Minibinder design against a DUF4406 domain-containing protein

The target is a DUF4406 domain-containing protein from a Clostridiales bacterium.

Target sequence: MNADNLIVKLKQIQLGILPAESITEDVDPLIELLELLTIERISVPPAGENSVFIAGDISGHMDVLLRRNLDAENLLKRHGHKVLNPLTIIPEKTGWQPAMRICLQALIKNCSSIALYPDWNKSRDAQVQFLLASQLGYNVIRL

Starting binder sequence: MARRRRRRSTAEERARNKALFKRWMELLDEGEDDSEELAEVTEALMNSNPADVLEGFYEYFFQ

Backbone model:
Amino acid sequence: MNADNLIVKLKQIQLGILPAESITEDVDPLIELLELLTIERISVPPAGENSVFIAGDISGHMDVLLRRNLDAENLLKRHGHKVLNPLTIIPEKTGWQPAMRICLQALIKNCSSIALYPDWNKSRDAQVQFLLASQLGYNVIRL
Amino acid sequence: MARRRRRRSTAEERARNKALFKRWMELLDEGEDDSEELAEVTEALMNSNPADVLEGFYEYFFQ
Repeated sequence: MNADNLIVKLKQIQLGILPAESITEDVDPLIELLELLTIERISVPPAGENSVFIAGDISGHMDVLLRRNLDAENLLKRHGHKVLNPLTIIPEKTGWQPAMRICLQALIKNCSSIALYPDWNKSRDAQVQFLLASQLGYNVIRL
Repeated sequence: MARRRRRRSTAEERARNKALFKRWMELLDEGEDDSEELAEVTEALMNSNPADVLEGFYEYFFQ
């Protein structure tokens, strides 16, 4: 297996697309699942997948959260952005950690920007989302 | 092919950053939004090597 194919396969495992068992013993002791993490090498998502992620709570008073995110989505679309509203992609009755995983996967795969409410730093969920986006070098839009 | 130009944390830095990430998640799970420790750990992670922080996300969310 050449290095490019291994990197792609490890990336797919890292993102939950393939199970870890799909790796053979080709991965040498080089550590380096970390070195093969593609996130450092990806400064911008693929072309055409440059949506704005709306940061915020993914659980709680859902009717309030959905209305607020709908308003933010409409504002962002009026300014020419494609928008990813994370509340629309979480299945019902999903626990916090798997729900956040779904949101963070979409942030990685489909976004190049993150939108922050003025009170974002009072939200545990927004802090998690922003730390990841910040480490990926995303543009920040203040709502 | 050469991976020799990749930037890496030392083993000590990586261990510290992994412990920071674990502590960060503990603090967030406890719900102490305003704690001085949460603010300090968040700032430390924001300034840490991105590869180490992203490994934390992988281990906690993507396994």

Every structure and binding effect described here is predicted by computation, not measured.

Round 1. The starting binder receives R14F, M25F and F61K, and predicted affinity falls sharply. F61, on binder helix 3, originally rests against the target's W96, Q97, M100, R101, L104 and V128, while M25 also touches W96 and R14 has no stable partner. The variant cannot be placed with confidence. A charged lysine in that largely nonpolar site is the likeliest cause, though the three mutations are not tested separately.

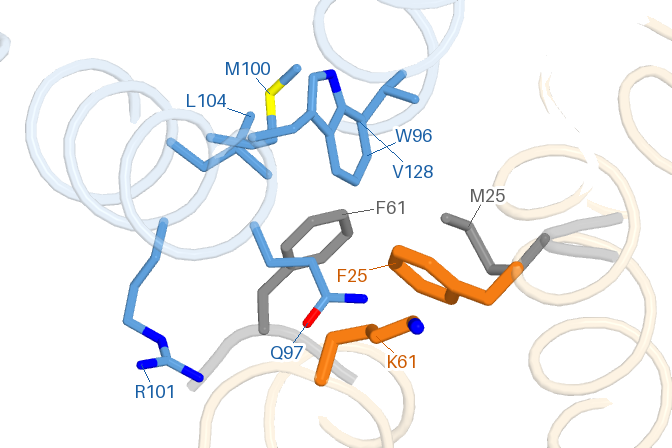
F61K and M25F beside the target's W96, M100, L104 and V128, with old side chains in gray, new ones in orange and target residues in blue. Here and below, any dashes link polar atoms that lie close in one sampled model; some don't hold up in repeat predictions, and the text doesn't count them.

Round 2. With D33N, L38M and P50I, predicted affinity holds about steady, so the starting design stays. In a binder loop, N33 exchanges a faint contact with the target's K122 for packing on R124 and a backbone hydrogen bond to Q127. Binder positions 38 and 50 keep their partners. As the pose moves, however, the binder's M46 and V53 lose some contacts, which may cancel the gain.

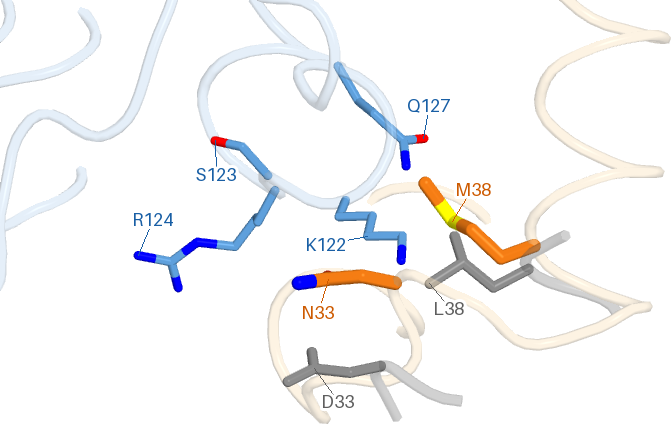
D33N and L38M near the target's K122, R124 and Q127.

Round 3. R6L, L28Y, L54A and Y58L bring a steep fall in predicted affinity. In the starting design, the binder's L28 lies against the target's R124, L54 against Q135 and L136, and Y58 against L33. No reliable pose emerges for the variant. Alanine may leave a gap at 54, and tyrosine may be too bulky at 28.

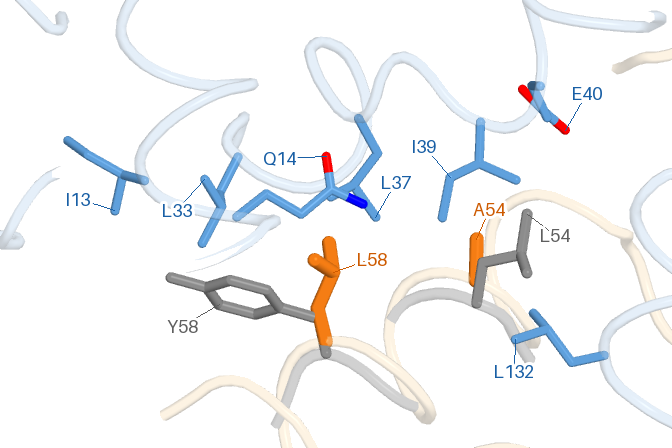
L54A and Y58L, with the variant overlaid on the earlier pose, near the target's L33, L37, I39 and L132.

Round 4. The mutations are R6K, L45M, P50F and A51N, and predicted affinity falls a long way. L45, on binder helix 2, starts out against the target's L131, and P50 against Q135. The binder's R6 and A51 have no lasting contacts. The new placement is too uncertain to explain the loss, although two substitutions near the start of helix 3 could disturb how the binder's helices fit together.

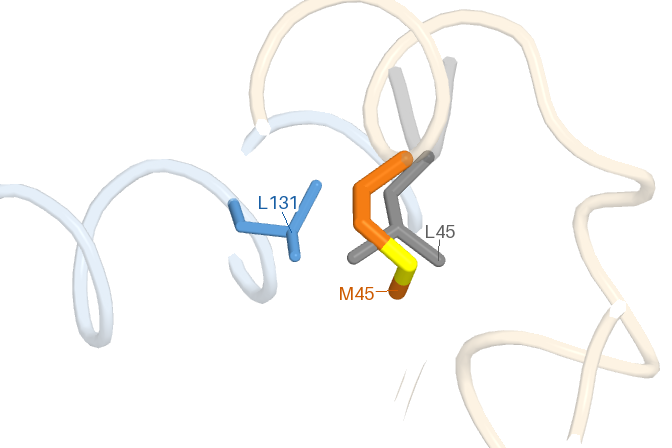
L45M beside the target's L131, with the variant overlaid on the earlier pose.

Round 5. After L38E, V53F and L54M, predicted affinity falls heavily. The binder's V53 normally meets the target's L131 and Q135, with L54 alongside on Q135 and L136, while L38 only grazes Q127. The variant has no dependable pose. Phenylalanine may crowd a space suited to valine, and glutamate puts a charge where a nonpolar side chain was.

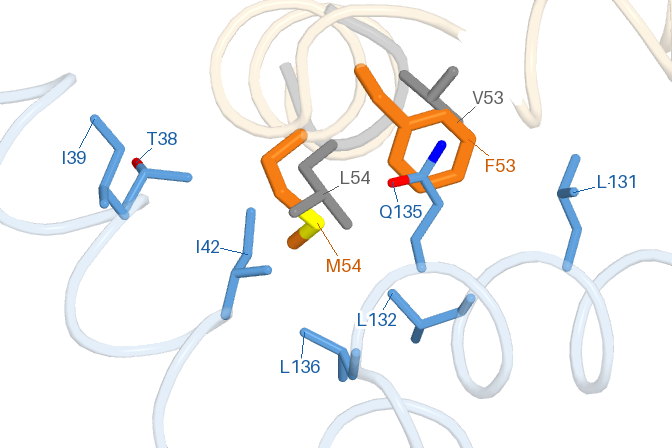
L54M and V53F near the target's L131, L132, Q135 and L136.

Round 6. R6P, L54V and F62N go in together, and predicted affinity falls. The binder's F62 had covered the target's R101, L104, Q105 and I108, whereas N62 just brushes Q105. V54 still reaches the target's L136 but no longer Q135, and binder position 6 stays unengaged. The pose moves, and the smaller side chains at 54 and 62 probably bury less surface.

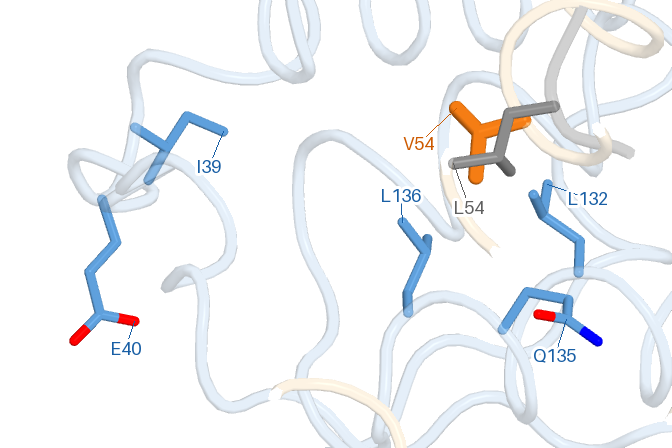
L54V near the target's L132, Q135 and L136.

Round 7. Combining P50N, A51M and F57L makes predicted affinity fall sharply. The ring of F57, on binder helix 3, sits among the target's L104, L131 and L132. Leucine is also hydrophobic but may not fill that space. With no trustworthy pose, and binder positions 50 and 51 changing too, the cause remains open, and the starting design is still the best so far.

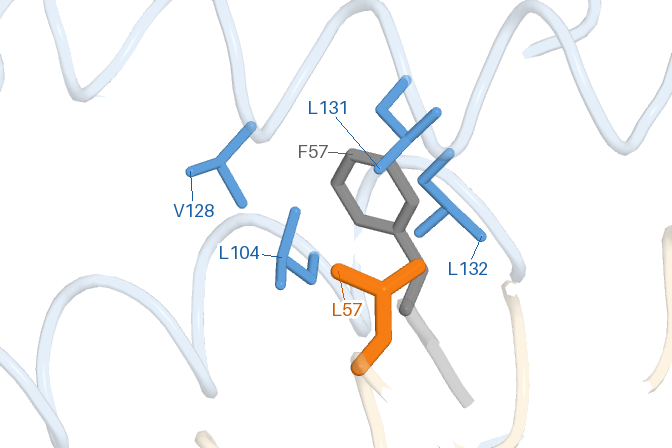
F57L among the target's L104, V128, L131 and L132.

Round 8. Binder helix 2 takes E36P, A39Q and T42S. Predicted affinity rises, making this the best design so far. Positions 36 and 39 have no steady contact before or after, and S42 grazes the target's Q127 just as threonine did. In the shifted pose, the binder's D33 settles against the target's K122 while P50 leaves Q135. The mutated residues' contacts do not explain the gain, which may come from how the helix sits.

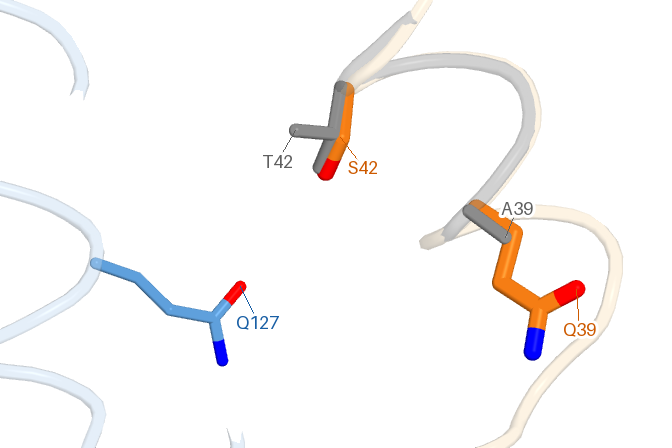
T42S and A39Q near the target's Q127, with the old binder overlaid on the new pose.

Round 9. Adding R8L, M46L, Y58L and F62Y to the round 8 design sends predicted affinity into a steep fall, and they are dropped. The binder's F62 had touched the target's L37, R101 and Q105, but Y62 retains only R101, perhaps because its hydroxyl fits poorly. L46 keeps the target's L131 while losing F130 and S134. Binder position 58 stays on the target's L37, and position 8 remains out of contact.

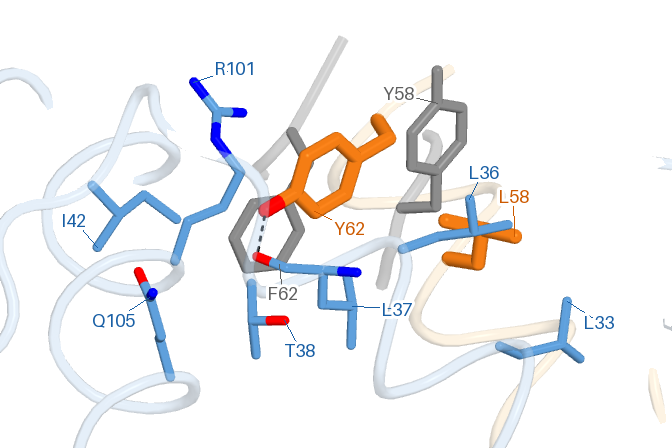
F62Y and Y58L near the target's L37, R101 and Q105.

Round 10. With R8P, D33Q and Y60R, predicted affinity rises, and all three are carried forward. The binder's Q33 stays against the target's K122 and gains a backbone hydrogen bond to Q127. R60 keeps its backbone bond to the target's Q97 and replaces tyrosine's packing with another hydrogen bond. P8 makes no steady contact. The added polar bonds may outweigh the packing that the binder's M25, F61 and F62 lose as the pose adjusts.

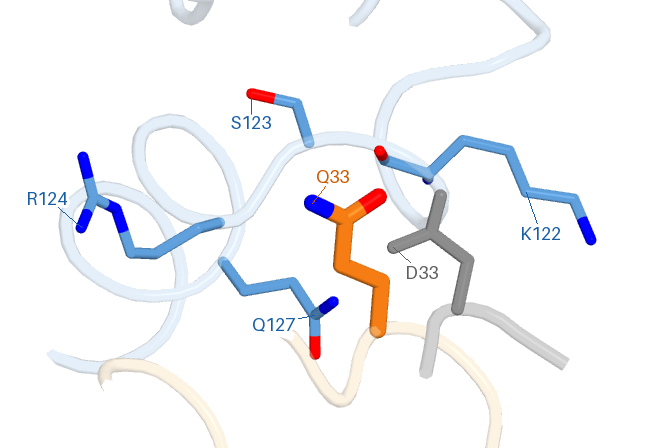
D33Q beside the target's K122, R124 and Q127.

Round 11. R4K, R14K, L38F and E55Q are made on the round 10 design. Predicted affinity rises, and this becomes the best design so far. Where the binder's L38 only skimmed the target's Q127, the larger F38 packs against it. The other three positions have no stable contacts either way. The binder's F57 also gains the target's V128, though Q33 and L45 each lose a backbone hydrogen bond. Fuller packing is a plausible explanation, but F38 is not tested alone.

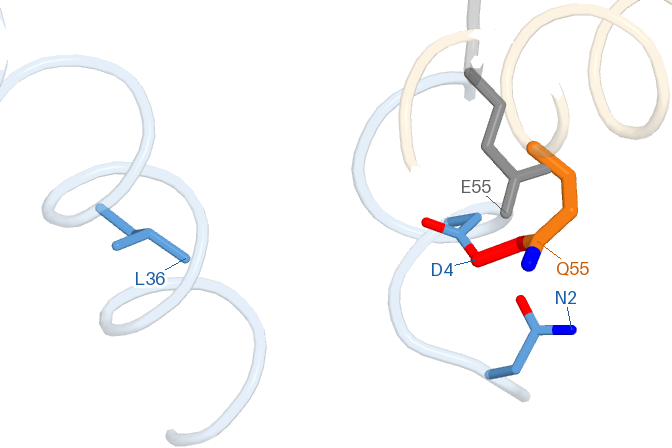
E55Q near the target's N2, D4 and L36.

Round 12. R5H, L28M and F61I cause a large fall in predicted affinity. The binder's I61 holds the target's M100 and L104 and picks up R101, but loses W96 and V128. H5 leaves the target's L18, and the binder's L54 comes off L136. M28 adds the target's V128 to its contacts, yet that does not compensate. A branched side chain at 61 may lack the reach of the ring.

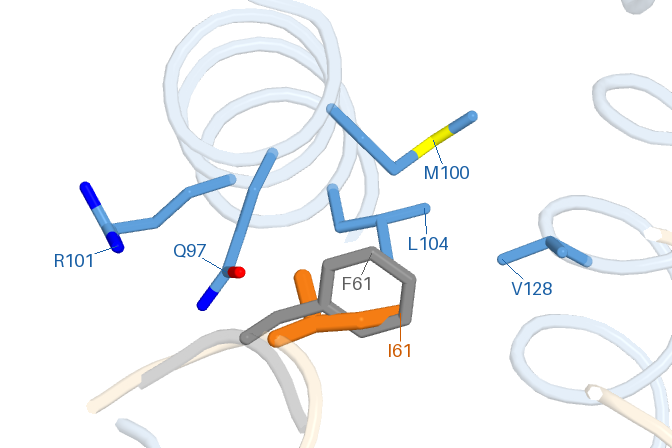
F61I near the target's M100, R101, L104 and V128, with the old binder overlaid on the new pose.

Round 13. Under R3Q, K14E, D34E and Y58E, predicted affinity barely moves, and the round 11 design is retained. Binder position 58 gives up its contact with the target's D4, and position 3 its slight touch on I17, while E34 packs closer to K122. Position 14 remains unengaged. These contacts seem minor, or else their changes offset each other.

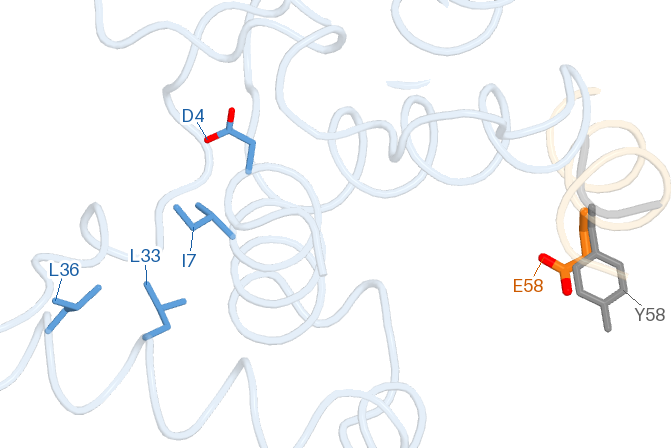
Y58E near the target's D4, I7, L33 and L36.

Round 14. The binder takes F21R, L28F, L45D and F61M, and predicted affinity falls drastically. Beforehand, its L45 rests on the target's L131 and F21 grazes the same leucine, so two charges arrive beside a hydrophobic surface. The binder also loses its ring at 61 and gains bulk at 28, next to the target's R124 and Q127. Any of these could contribute, and the variant has no credible pose to distinguish them.

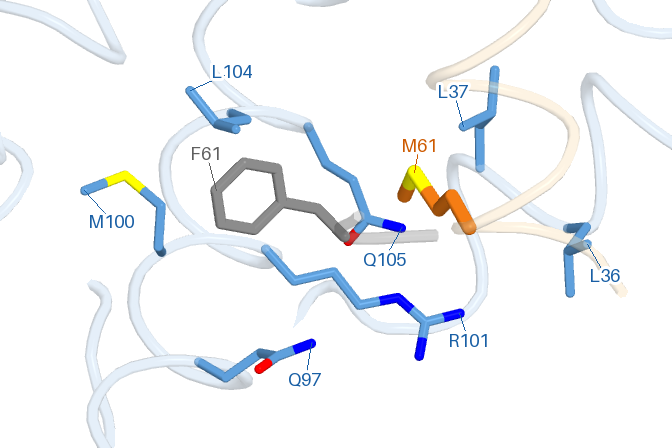
F61M near the target's M100, R101 and L104, with the variant overlaid on the earlier pose.

Round 15. A51I, F57S and F61L together produce a severe fall in predicted affinity. The binder's F57 and F61 jointly span the target's W96, M100, L104, V128, L131 and L132, while A51 has no steady partner. The variant cannot be positioned reliably. Removing both rings, one in favor of a small polar serine, probably strips out much of the hydrophobic center of the interface.

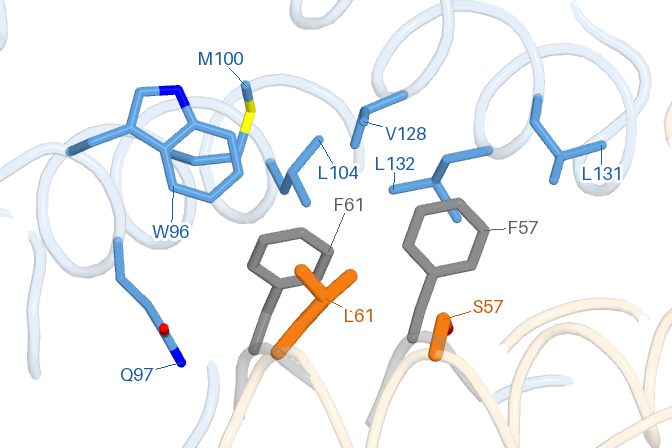
F61L and F57S among the target's W96, M100, L104, V128 and L131, with the variant overlaid on the earlier pose.

Round 16. R3S, R5Q and M46L leave predicted affinity essentially unchanged and are not adopted. The binder's N-terminal loop lets go of the target's I17 and L18, and L46 keeps L131 but loses S134. These contacts appear dispensable. That M46L is tolerated here suggests it was not the main problem in round 9.

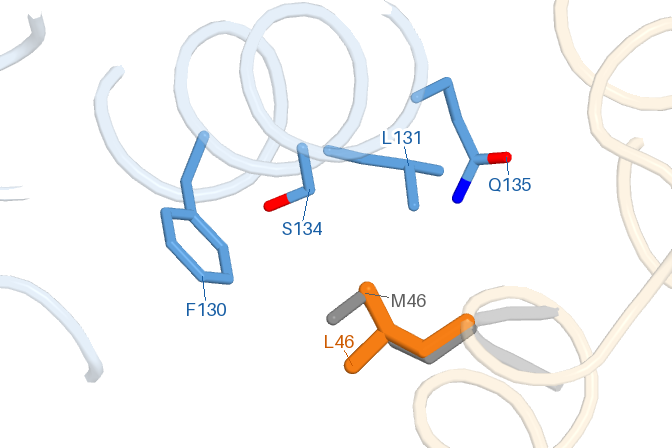
M46L near the target's F130, L131 and S134, with the old binder overlaid on the new pose.

The best design overall comes from round 11. It carries R4K, R8P, R14K, D33Q, E36P, L38F, A39Q, T42S, E55Q and Y60R. Its predicted affinity is far above that of the start, and its interface is modelled with confidence.

Final binder sequence: MARKRRRPSTAEEKARNKALFKRWMELLDEGEQDSPEFQEVSEALMNSNPADVLQGFYERFFQ

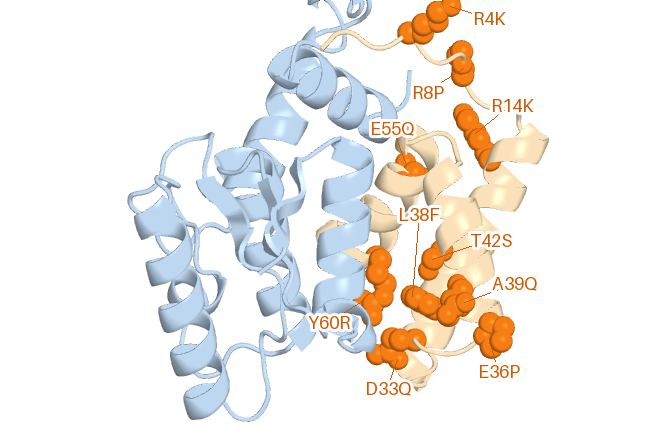
The final complex, with the target in pale blue, the binder in pale orange and side chains that differ from the start as orange spheres.

The predictions favor keeping phenylalanine at binder positions 57, 61 and 62. F57 and F61 cover the target's hydrophobic patch of W96, M100, L104, V128, L131 and L132, and F62 extends toward L37, R101 and Q105. Around them, the binder's W24, L45 and V53 gather on the target's L131, with L54 on L136 and L28 on R124 and Q127. Every variant altering binder position 28, 45, 53, 54, 57, 61 or 62 has lower predicted affinity, although each carries other mutations too.

The favored changes lie around that center. They include a binder arginine at 60 that hydrogen bonds to the target's Q97, a glutamine at 33 that bonds to the backbone of the target's K122, and a phenylalanine at 38 against the target's Q127. The binder's unchanged D29 forms a salt bridge with the target's R124 in the final model. Binder positions 3, 5, 46 and 58 look more forgiving. The predictions argue against shrinking the central rings, placing charges on the hydrophobic patch, or resizing the nonpolar side chains that flank it at 28, 53 and 54.